Student: The target is an HTH marR-type domain-containing protein from Streptomyces.

Target sequence: MADATTIVPLNPDEEKFLRALGKVMALLPRVVDADMLEELPISSTEYTVLVHLSEAPHHQMRMSELANMCGLSLSGMTRVVNRLESQSLVTRQKSPEDGRAWLALLTNPGWKMLEQAWPTNLASVRRHIFSRLEGCDVAAAAEVLHRIAAP

Starting minibinder sequence: MPGDEEVERLARALREAEDAYERRRALEQAFEELAERFSNKEIAEIFRRAAELAGVEQPFDSFL

The predicted pose of the binder on its target:
């Protein structure tokens, strides 16, 4: 790869990779959303938010941190959490450590939604990603994606 | 009852698992077997019944 201070056009392999990555980012969320919403009252993004909360200490997280993890603005995360809260899957409270920060908390109904939704999400991920990757080195691919997604 | 054999088999796998990783593996293997015969909703119910039968309150360590 060229020196970061030098402007060099993409070579053919780099262009092919970038175009493929762009297509994945555009299409994959839509097909997973469709599978989720066909059977469940939550989207793929909403499922992902619940997953992050389930993995957080005490099943709670600052709204700003949750937004960062999901690649959303704080206002975008607020809208998602509003929908989840309207379904009683999440609640919010002020941080006891910082009165200006808000925490999102996973409720027991939110945990039960995760349990109910897990087979549908797994089926969708298998269908749209891993069924297409027979023979591929998935571990190597994961490393590539990890390097790109690193802060 | 439909799924009773599958519930009992999964419950055994859940009881025999030594940790959360092995429980997740058992759920994934069960899903692969059940998906040809059962809807996702039915699979979720089989999982719930198996966890109850096995005495495992939180069989999931991750939902990804």
């Amino acid at each position: 790869m060229a020196d970061a201070t030098t402007i060099v056009p993409l070579n053919p392999d780099e262009e092919k990779f970038l175009r493929a990555l762009g297509k994945v980012m555009a299409l994959l969320p839509r097909v997973v959303d469709a599978d989720m919403l066909e059977e469940l009252p939550i989207s793929s993004t909403e499922y992902t938010v619940l997953v992050h909360l389930s993995e957080a200490p005490h099943h709670q997280m600052r709204m700003s941190e949750l937004a960062n993890m999901c690649g959303l603005s704080l206002s975008g995360m607020t809208r998602v959490v509003n929908r989840l809260e309207s379904q009683s899957l999440v609640t919010r409270q002020k941080s006891p450590e910082d009165g200006r920060a808000w925490l999102a908390l996973l409720t027991n109904p939110g945990w039960k939604m995760l349990e109910q939704a897990w087979p549908t999400n797994l089926a969708s991920v298998r269908r749209h990603i891993f069924s297409r990757l027979e023979g591929c080195d998935v571990a190597a691919a994961a490393e590539v994606l990890h390097r790109i997604a690193a802060p | 009852m439909p799924g009773d054999e599958e519930v009992e088999r999964l419950a055994r796998a859940l009881r025999e698992a030594e940790d959360a990783y092995e429980r997740r593996r058992a759920l994934e293997q069960a899903f692969e077997e059940l998906a040809e015969r059962f809807s996702n909703k039915e699979i979720a119910e089989i999982f719930r019944r198996a966890a109850e039968l096995a005495g495992v309150e939180q069989p999931f360590d991750s939902f990804l």

Tutor: All the structures and binding changes here are computed predictions, not experimental observations.

Student: The first trial changes the binder's alanine 44 to methionine and phenylalanine 60 to aspartate. What happens?

Tutor: Ala44, in helix 3, rests against the target's Gln116 and Pro119, and Phe60, in the terminal loop, against its Glu115 and Trp118. The pair is predicted to impair binding, so the starting design remains our template. No reliable bound arrangement emerges. Methionine may crowd the site, or aspartate may repel target Glu115.

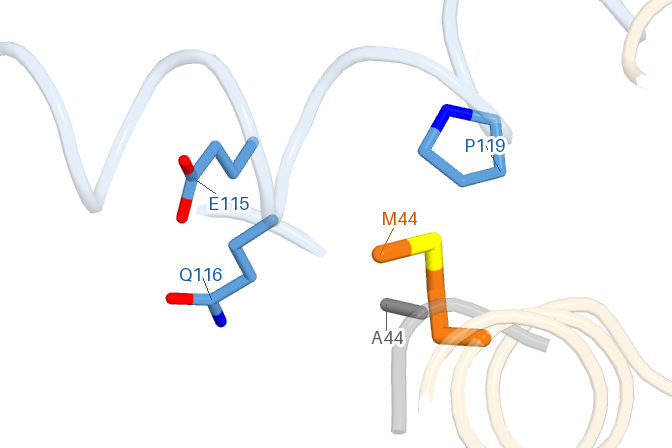
Alanine 44 to methionine, with the old side chain gray, the new one orange, and target Glu115, Gln116 and Pro119 blue. Only one of the repeated predictions is pictured each time, with dashes for its possible hydrogen bonds; the description keeps to bonds found in a majority of the models.

Student: What about tyrosine 21 to glutamate?

Tutor: Tyr21, in binder helix 2, has no consistent target contact. The substitution is predicted to improve binding and enters the template. Glu21 makes no lasting contact either. Binder Phe31 gains contact with target Trp118 as Leu27 and Glu28 lose it, and binder Phe60 leaves target Glu115. These shifts don't clearly explain the gain.

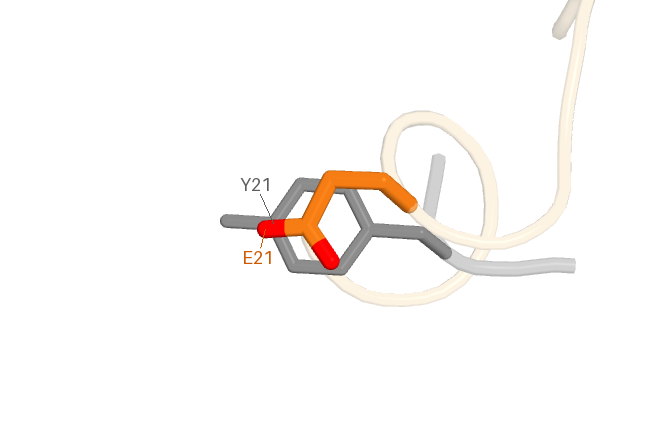
Tyrosine 21 to glutamate, with the old binder laid onto the new pose and no target residue close enough to draw.

Student: And isoleucine 43 to tyrosine with phenylalanine 60 to methionine?

Tutor: Ile43, in helix 3, touches target Trp118 and Pro119, and Phe60 meets the same tryptophan. This variant is expected to be a much weaker binder, and its placement is uncertain. Extra bulk at 43 or the missing ring at 60 could be responsible.

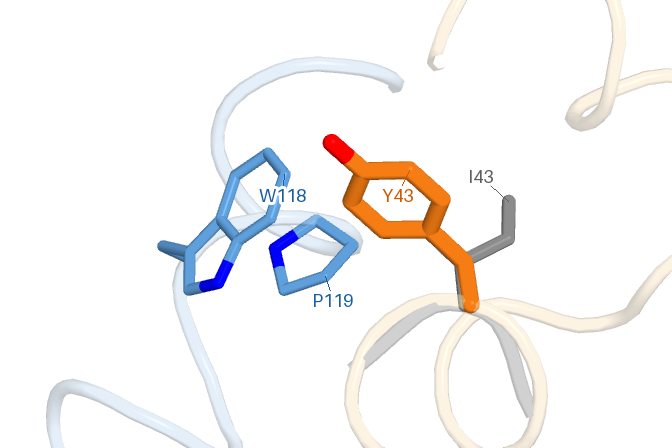
Isoleucine 43 to tyrosine, laid onto the earlier pose beside target Trp118 and Pro119.

Student: How do phenylalanine 31 to proline, isoleucine 43 to leucine and alanine 44 to glycine fare together?

Tutor: Phe31, in helix 2, covers target Trp118, Pro119, Leu122 and Ala123. Ile43 shares the first two, and Ala44 meets target Gln116 and Pro119. The combination is predicted to impair binding severely, leaving no dependable pose. Proline and glycine both tend to destabilize helices, so the fold may suffer, though no single substitution can be blamed.

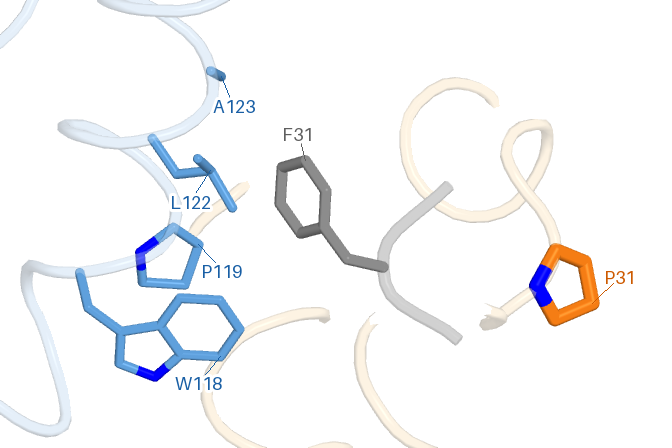
Phenylalanine 31 to proline, laid onto the earlier pose near target Trp118, Pro119, Leu122 and Ala123.

Student: What of isoleucine 43 to valine with serine 62 to glutamine?

Tutor: Ile43 lies against target Trp118 and Pro119, while the loop's Ser62 hydrogen-bonds to target Glu55. Predicted binding is essentially unchanged, and the template stays. Valine retains target Pro119, and glutamine loses the hydrogen bond and only grazes target Trp118. New packing by binder Glu28, Phe47 and Phe60 may offset the losses.

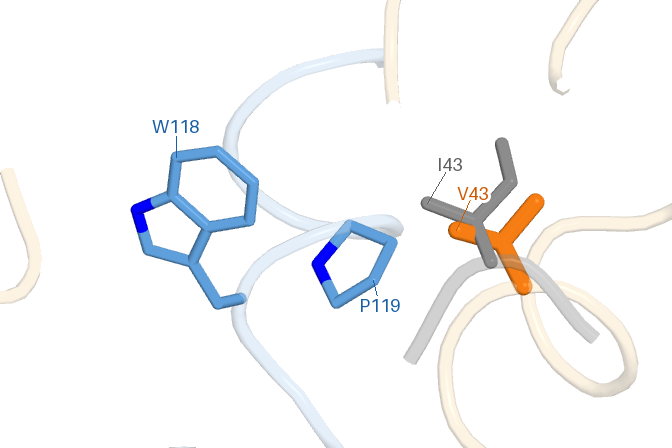
Isoleucine 43 to valine beside target Trp118 and Pro119.

Student: And alanine 44 to glycine with phenylalanine 63 to proline?

Tutor: Ala44 touches target Gln116 and Pro119. Phe63, in the loop, nestles among target Trp111, Leu114, Glu115 and Trp118, and its backbone hydrogen-bonds to target Tyr47. A much weaker binder is expected, with no clear docking position. Proline removes both the aromatic ring and the backbone NH, which may matter, but glycine could contribute too.

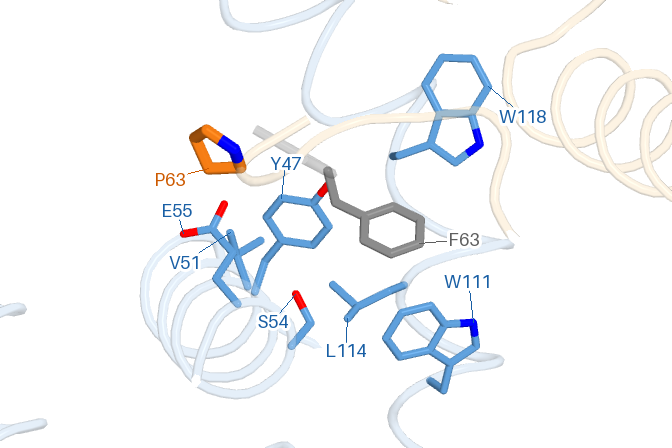
Phenylalanine 63 to proline, laid onto the earlier pose among target residues including Tyr47, Trp111, Leu114 and Trp118.

Student: What does leucine 27 to phenylalanine do?

Tutor: In this template, Leu27 of helix 2 has no persistent target contact. The substitution is predicted to impair binding. The complex is too uncertain to show why, though the larger ring may fit poorly among its present neighbours.

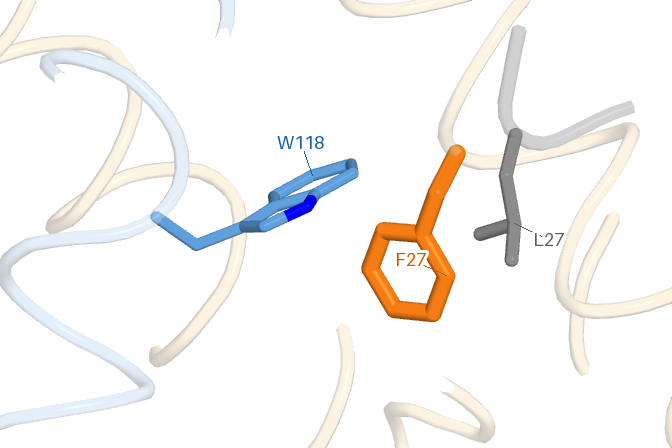
Leucine 27 to phenylalanine near target Trp118.

Student: And phenylalanine 63 to alanine?

Tutor: Phe63 still contacts target Trp111, Leu114, Glu115 and Trp118, with its backbone bonded to target Tyr47. The alanine variant is expected to be a weaker binder, and it cannot be placed reliably. Since alanine keeps an ordinary backbone, the loss probably reflects the missing hydrophobic ring.

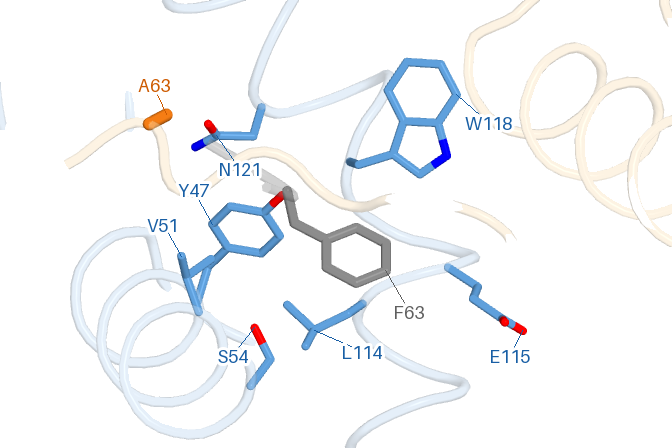
Phenylalanine 63 to alanine, laid onto the earlier pose among target residues including Tyr47, Leu114, Glu115 and Trp118.

Student: What comes of leucine 27 to phenylalanine, phenylalanine 31 to histidine and aspartate 61 to threonine together?

Tutor: Neither Leu27 nor the loop's Asp61 steadily touches the target, while Phe31 covers its Trp118, Pro119, Leu122 and Ala123. This combination is predicted to improve binding greatly and becomes the template.

The binder shifts position. Phe27 lies against target Trp118. His31 keeps target Pro119, Leu122 and Ala123 and hydrogen-bonds to that proline's backbone. Thr61 touches target Trp118 and takes over the backbone bond to target Tyr47 from binder Phe63. Binder Arg24 forms a salt bridge with target Glu55, and binder Glu28 and Glu32 reach target Arg126, while binder Gln58 and Ser62 release target Trp111 and Glu55, respectively. Phe27 alone was unfavorable, so its value seems to depend on its surroundings, but no one substitution can take the credit.

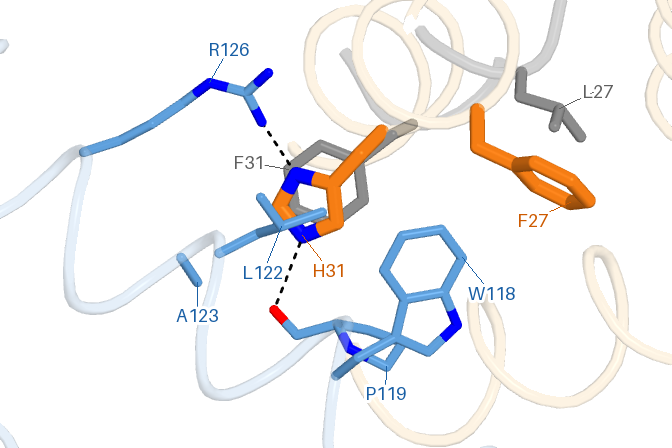
Phenylalanine 31 to histidine and leucine 27 to phenylalanine, with target Trp118, Pro119, Leu122, Ala123 and Arg126.

Student: How about glutamate 57 to glycine?

Tutor: Glu57, in the binder's loop, leans on target Trp111. Glycine is predicted to impair binding sharply, and no trustworthy pose remains. Removing the side chain probably costs that packing and may make the loop too flexible.

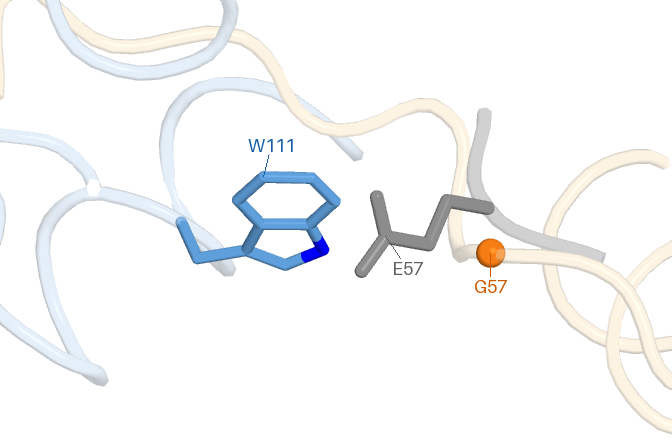
Glutamate 57 to glycine, laid onto the earlier pose beside target Trp111.

Student: And phenylalanine 27 to methionine?

Tutor: Phe27 rests on target Trp118. With methionine, the design is expected to be a far weaker binder, without a well-defined complex. In the shifted arrangement, a flat, rigid ring may suit the tryptophan better than a flexible chain does.

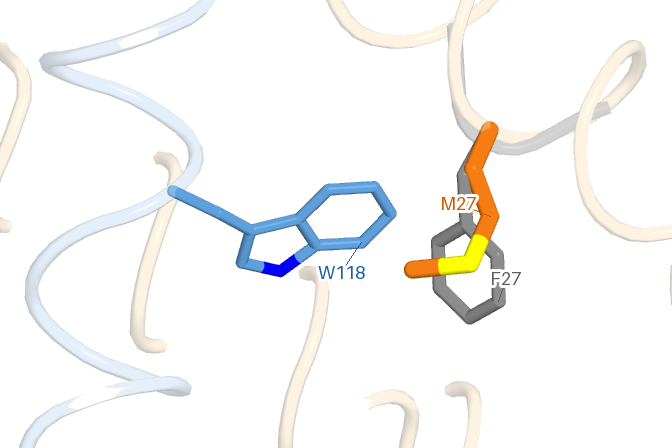
Phenylalanine 27 to methionine, laid onto the earlier pose beside target Trp118.

Student: What happens with glutamine 58 to isoleucine, phenylalanine 63 to lysine and leucine 64 to lysine?

Tutor: All are loop residues. Gln58 touches and hydrogen-bonds to target Trp118, and Phe63 now sits against target Val32 and Val125. Leu64 meets target Thr48 and Cys70, with a backbone bond to target His52. The set is predicted to impair binding heavily. Ile58 contacts target Glu115 and Trp118, but neither lysine holds on to the target. The binder also loses Arg24's salt bridge and the contacts of Glu28 and Glu32 with target Arg126. Charges on a largely nonpolar surface are a plausible cause, though the trial doesn't isolate them.

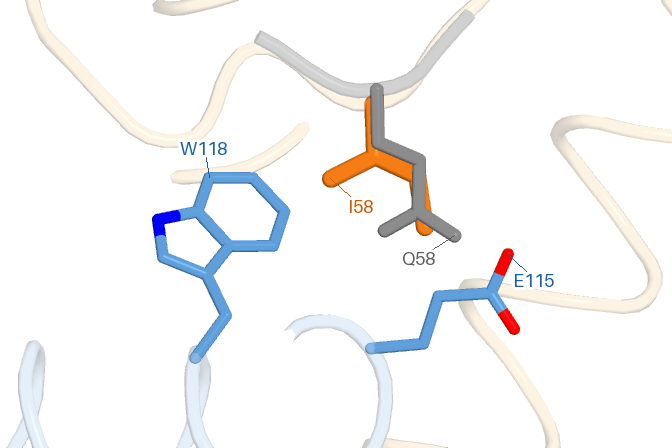
Glutamine 58 to isoleucine beside target Glu115 and Trp118.

Student: And histidine 31 to tyrosine with phenylalanine 60 to tyrosine?

Tutor: His31 touches target Pro119, Leu122 and Ala123 and bonds to the proline's backbone. Phe60 now occupies a pocket formed by target Val51, Trp111, Leu114, Glu115 and Trp118. A far weaker binder is expected, and its position is unresolved. Either site may lack the room or the hydrogen-bond partner for a tyrosine hydroxyl.

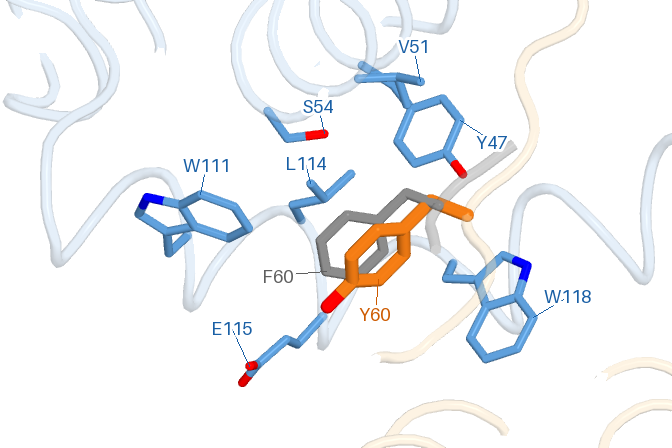
Phenylalanine 60 to tyrosine among target residues including Val51, Trp111, Leu114, Glu115 and Trp118.

Student: What about alanine 20 to lysine with histidine 31 to phenylalanine?

Tutor: Ala20, in helix 2, has no regular target contact, while His31 has the packing and hydrogen bond just described. The pair is predicted to improve binding greatly and is carried into the template. Lys20 forms a salt bridge with target Glu55, and Phe31 covers target Pro119, Leu122 and Ala123 without the hydrogen bond. Charge pairing, a more hydrophobic ring on that nonpolar patch, or both may explain the gain.

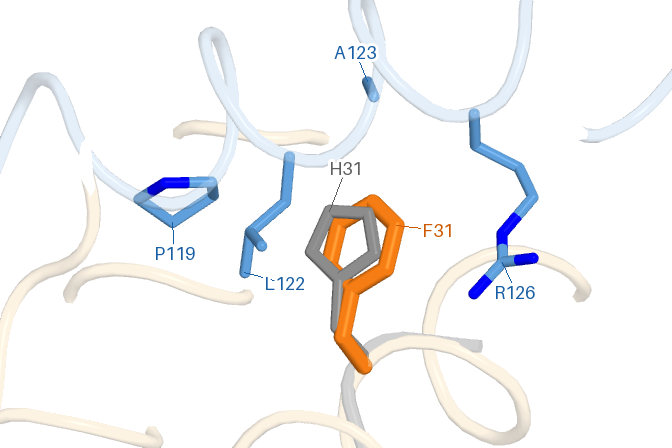
Histidine 31 to phenylalanine beside target Pro119, Leu122, Ala123 and Arg126.

Student: How do glutamine 58 to methionine and threonine 61 to serine fare?

Tutor: Gln58 touches target Trp118. Thr61 hydrogen-bonds to that tryptophan and, through its backbone, to target Tyr47. Binding is predicted to stay about the same, so the template is kept. Ser61 preserves both bonds, and Met58 contacts target Glu115 and Trp118. This suggests that threonine's methyl group is dispensable, at least alongside Met58.

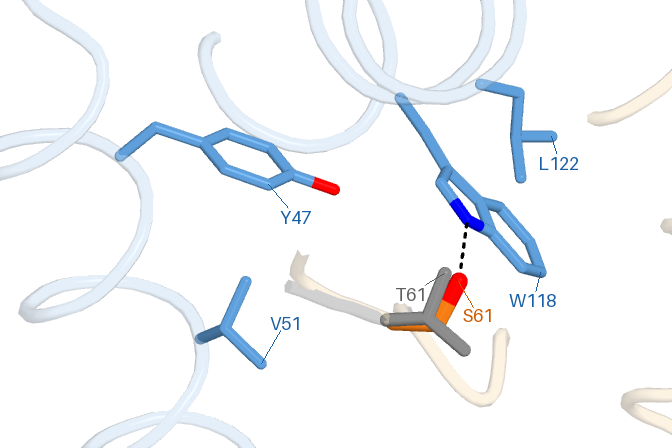
Threonine 61 to serine, with target Tyr47, Val51, Trp118 and Leu122.

Student: And isoleucine 43 to tyrosine on its own?

Tutor: Ile43 sits against target Pro119. The substitution is predicted to impair binding severely. Tyrosine still reaches that proline, but binder Asn40 and Phe47 lose it, and Asn40 also leaves target Thr120. Binder Glu57 gains a hydrogen bond to target His59, apparently too little to compensate. The bulky ring probably props helix 3 away from the target.

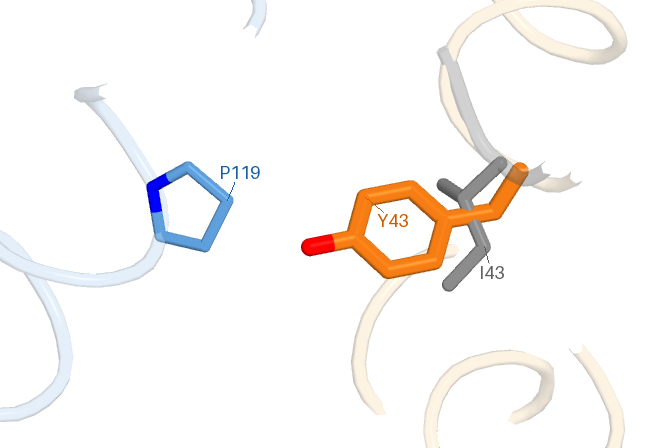
Isoleucine 43 to tyrosine beside target Pro119, with the old binder laid onto the new pose.

Student: Which design is best overall?

Tutor: The template from the trial that introduces Lys20 and restores Phe31. It is expected to be a much stronger binder than the start, with a confidently predicted interface. Its net substitutions are alanine 20 to lysine, tyrosine 21 to glutamate, leucine 27 to phenylalanine and aspartate 61 to threonine.

Final sequence: MPGDEEVERLARALREAEDKEERRRAFEQAFEELAERFSNKEIAEIFRRAAELAGVEQPFTSFL

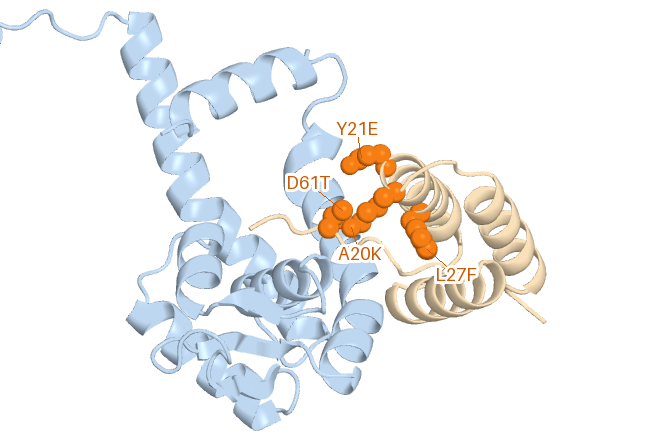
The whole final complex, with the target pale blue, the binder pale orange and side chains that differ from the start as orange spheres.

Student: So what does this target want from a binder?

Tutor: The predictions favor hydrophobic cover along the target helix bearing Trp118 and Pro119. In the final pose, binder Phe27 meets that tryptophan, Phe31 covers target Pro119, Leu122 and Ala123, and helix 3 adds Phe47, a small Ala44 and a compact branched side chain at 43.

In the binder's loop, they favor Phe60 in the pocket by target Trp111 and Leu114, Phe63 against target Leu28, Val32, Val125 and Ile129, and Glu57 on target Trp111. Position 61 suits a small hydroxyl-bearing residue that bonds to target Tyr47 and Trp118. Complementary charges flank this core, pairing binder Lys20 with target Glu55 and binder Glu32 with target Arg126.

The predictions disfavor tyrosine at 43, methionine at 27, glycine at 57 and removing the ring at 63. Less certainly, since the evidence comes from combined substitutions, they also argue against replacing Phe60, putting proline or glycine in the contacting helices, and ending the loop with lysines.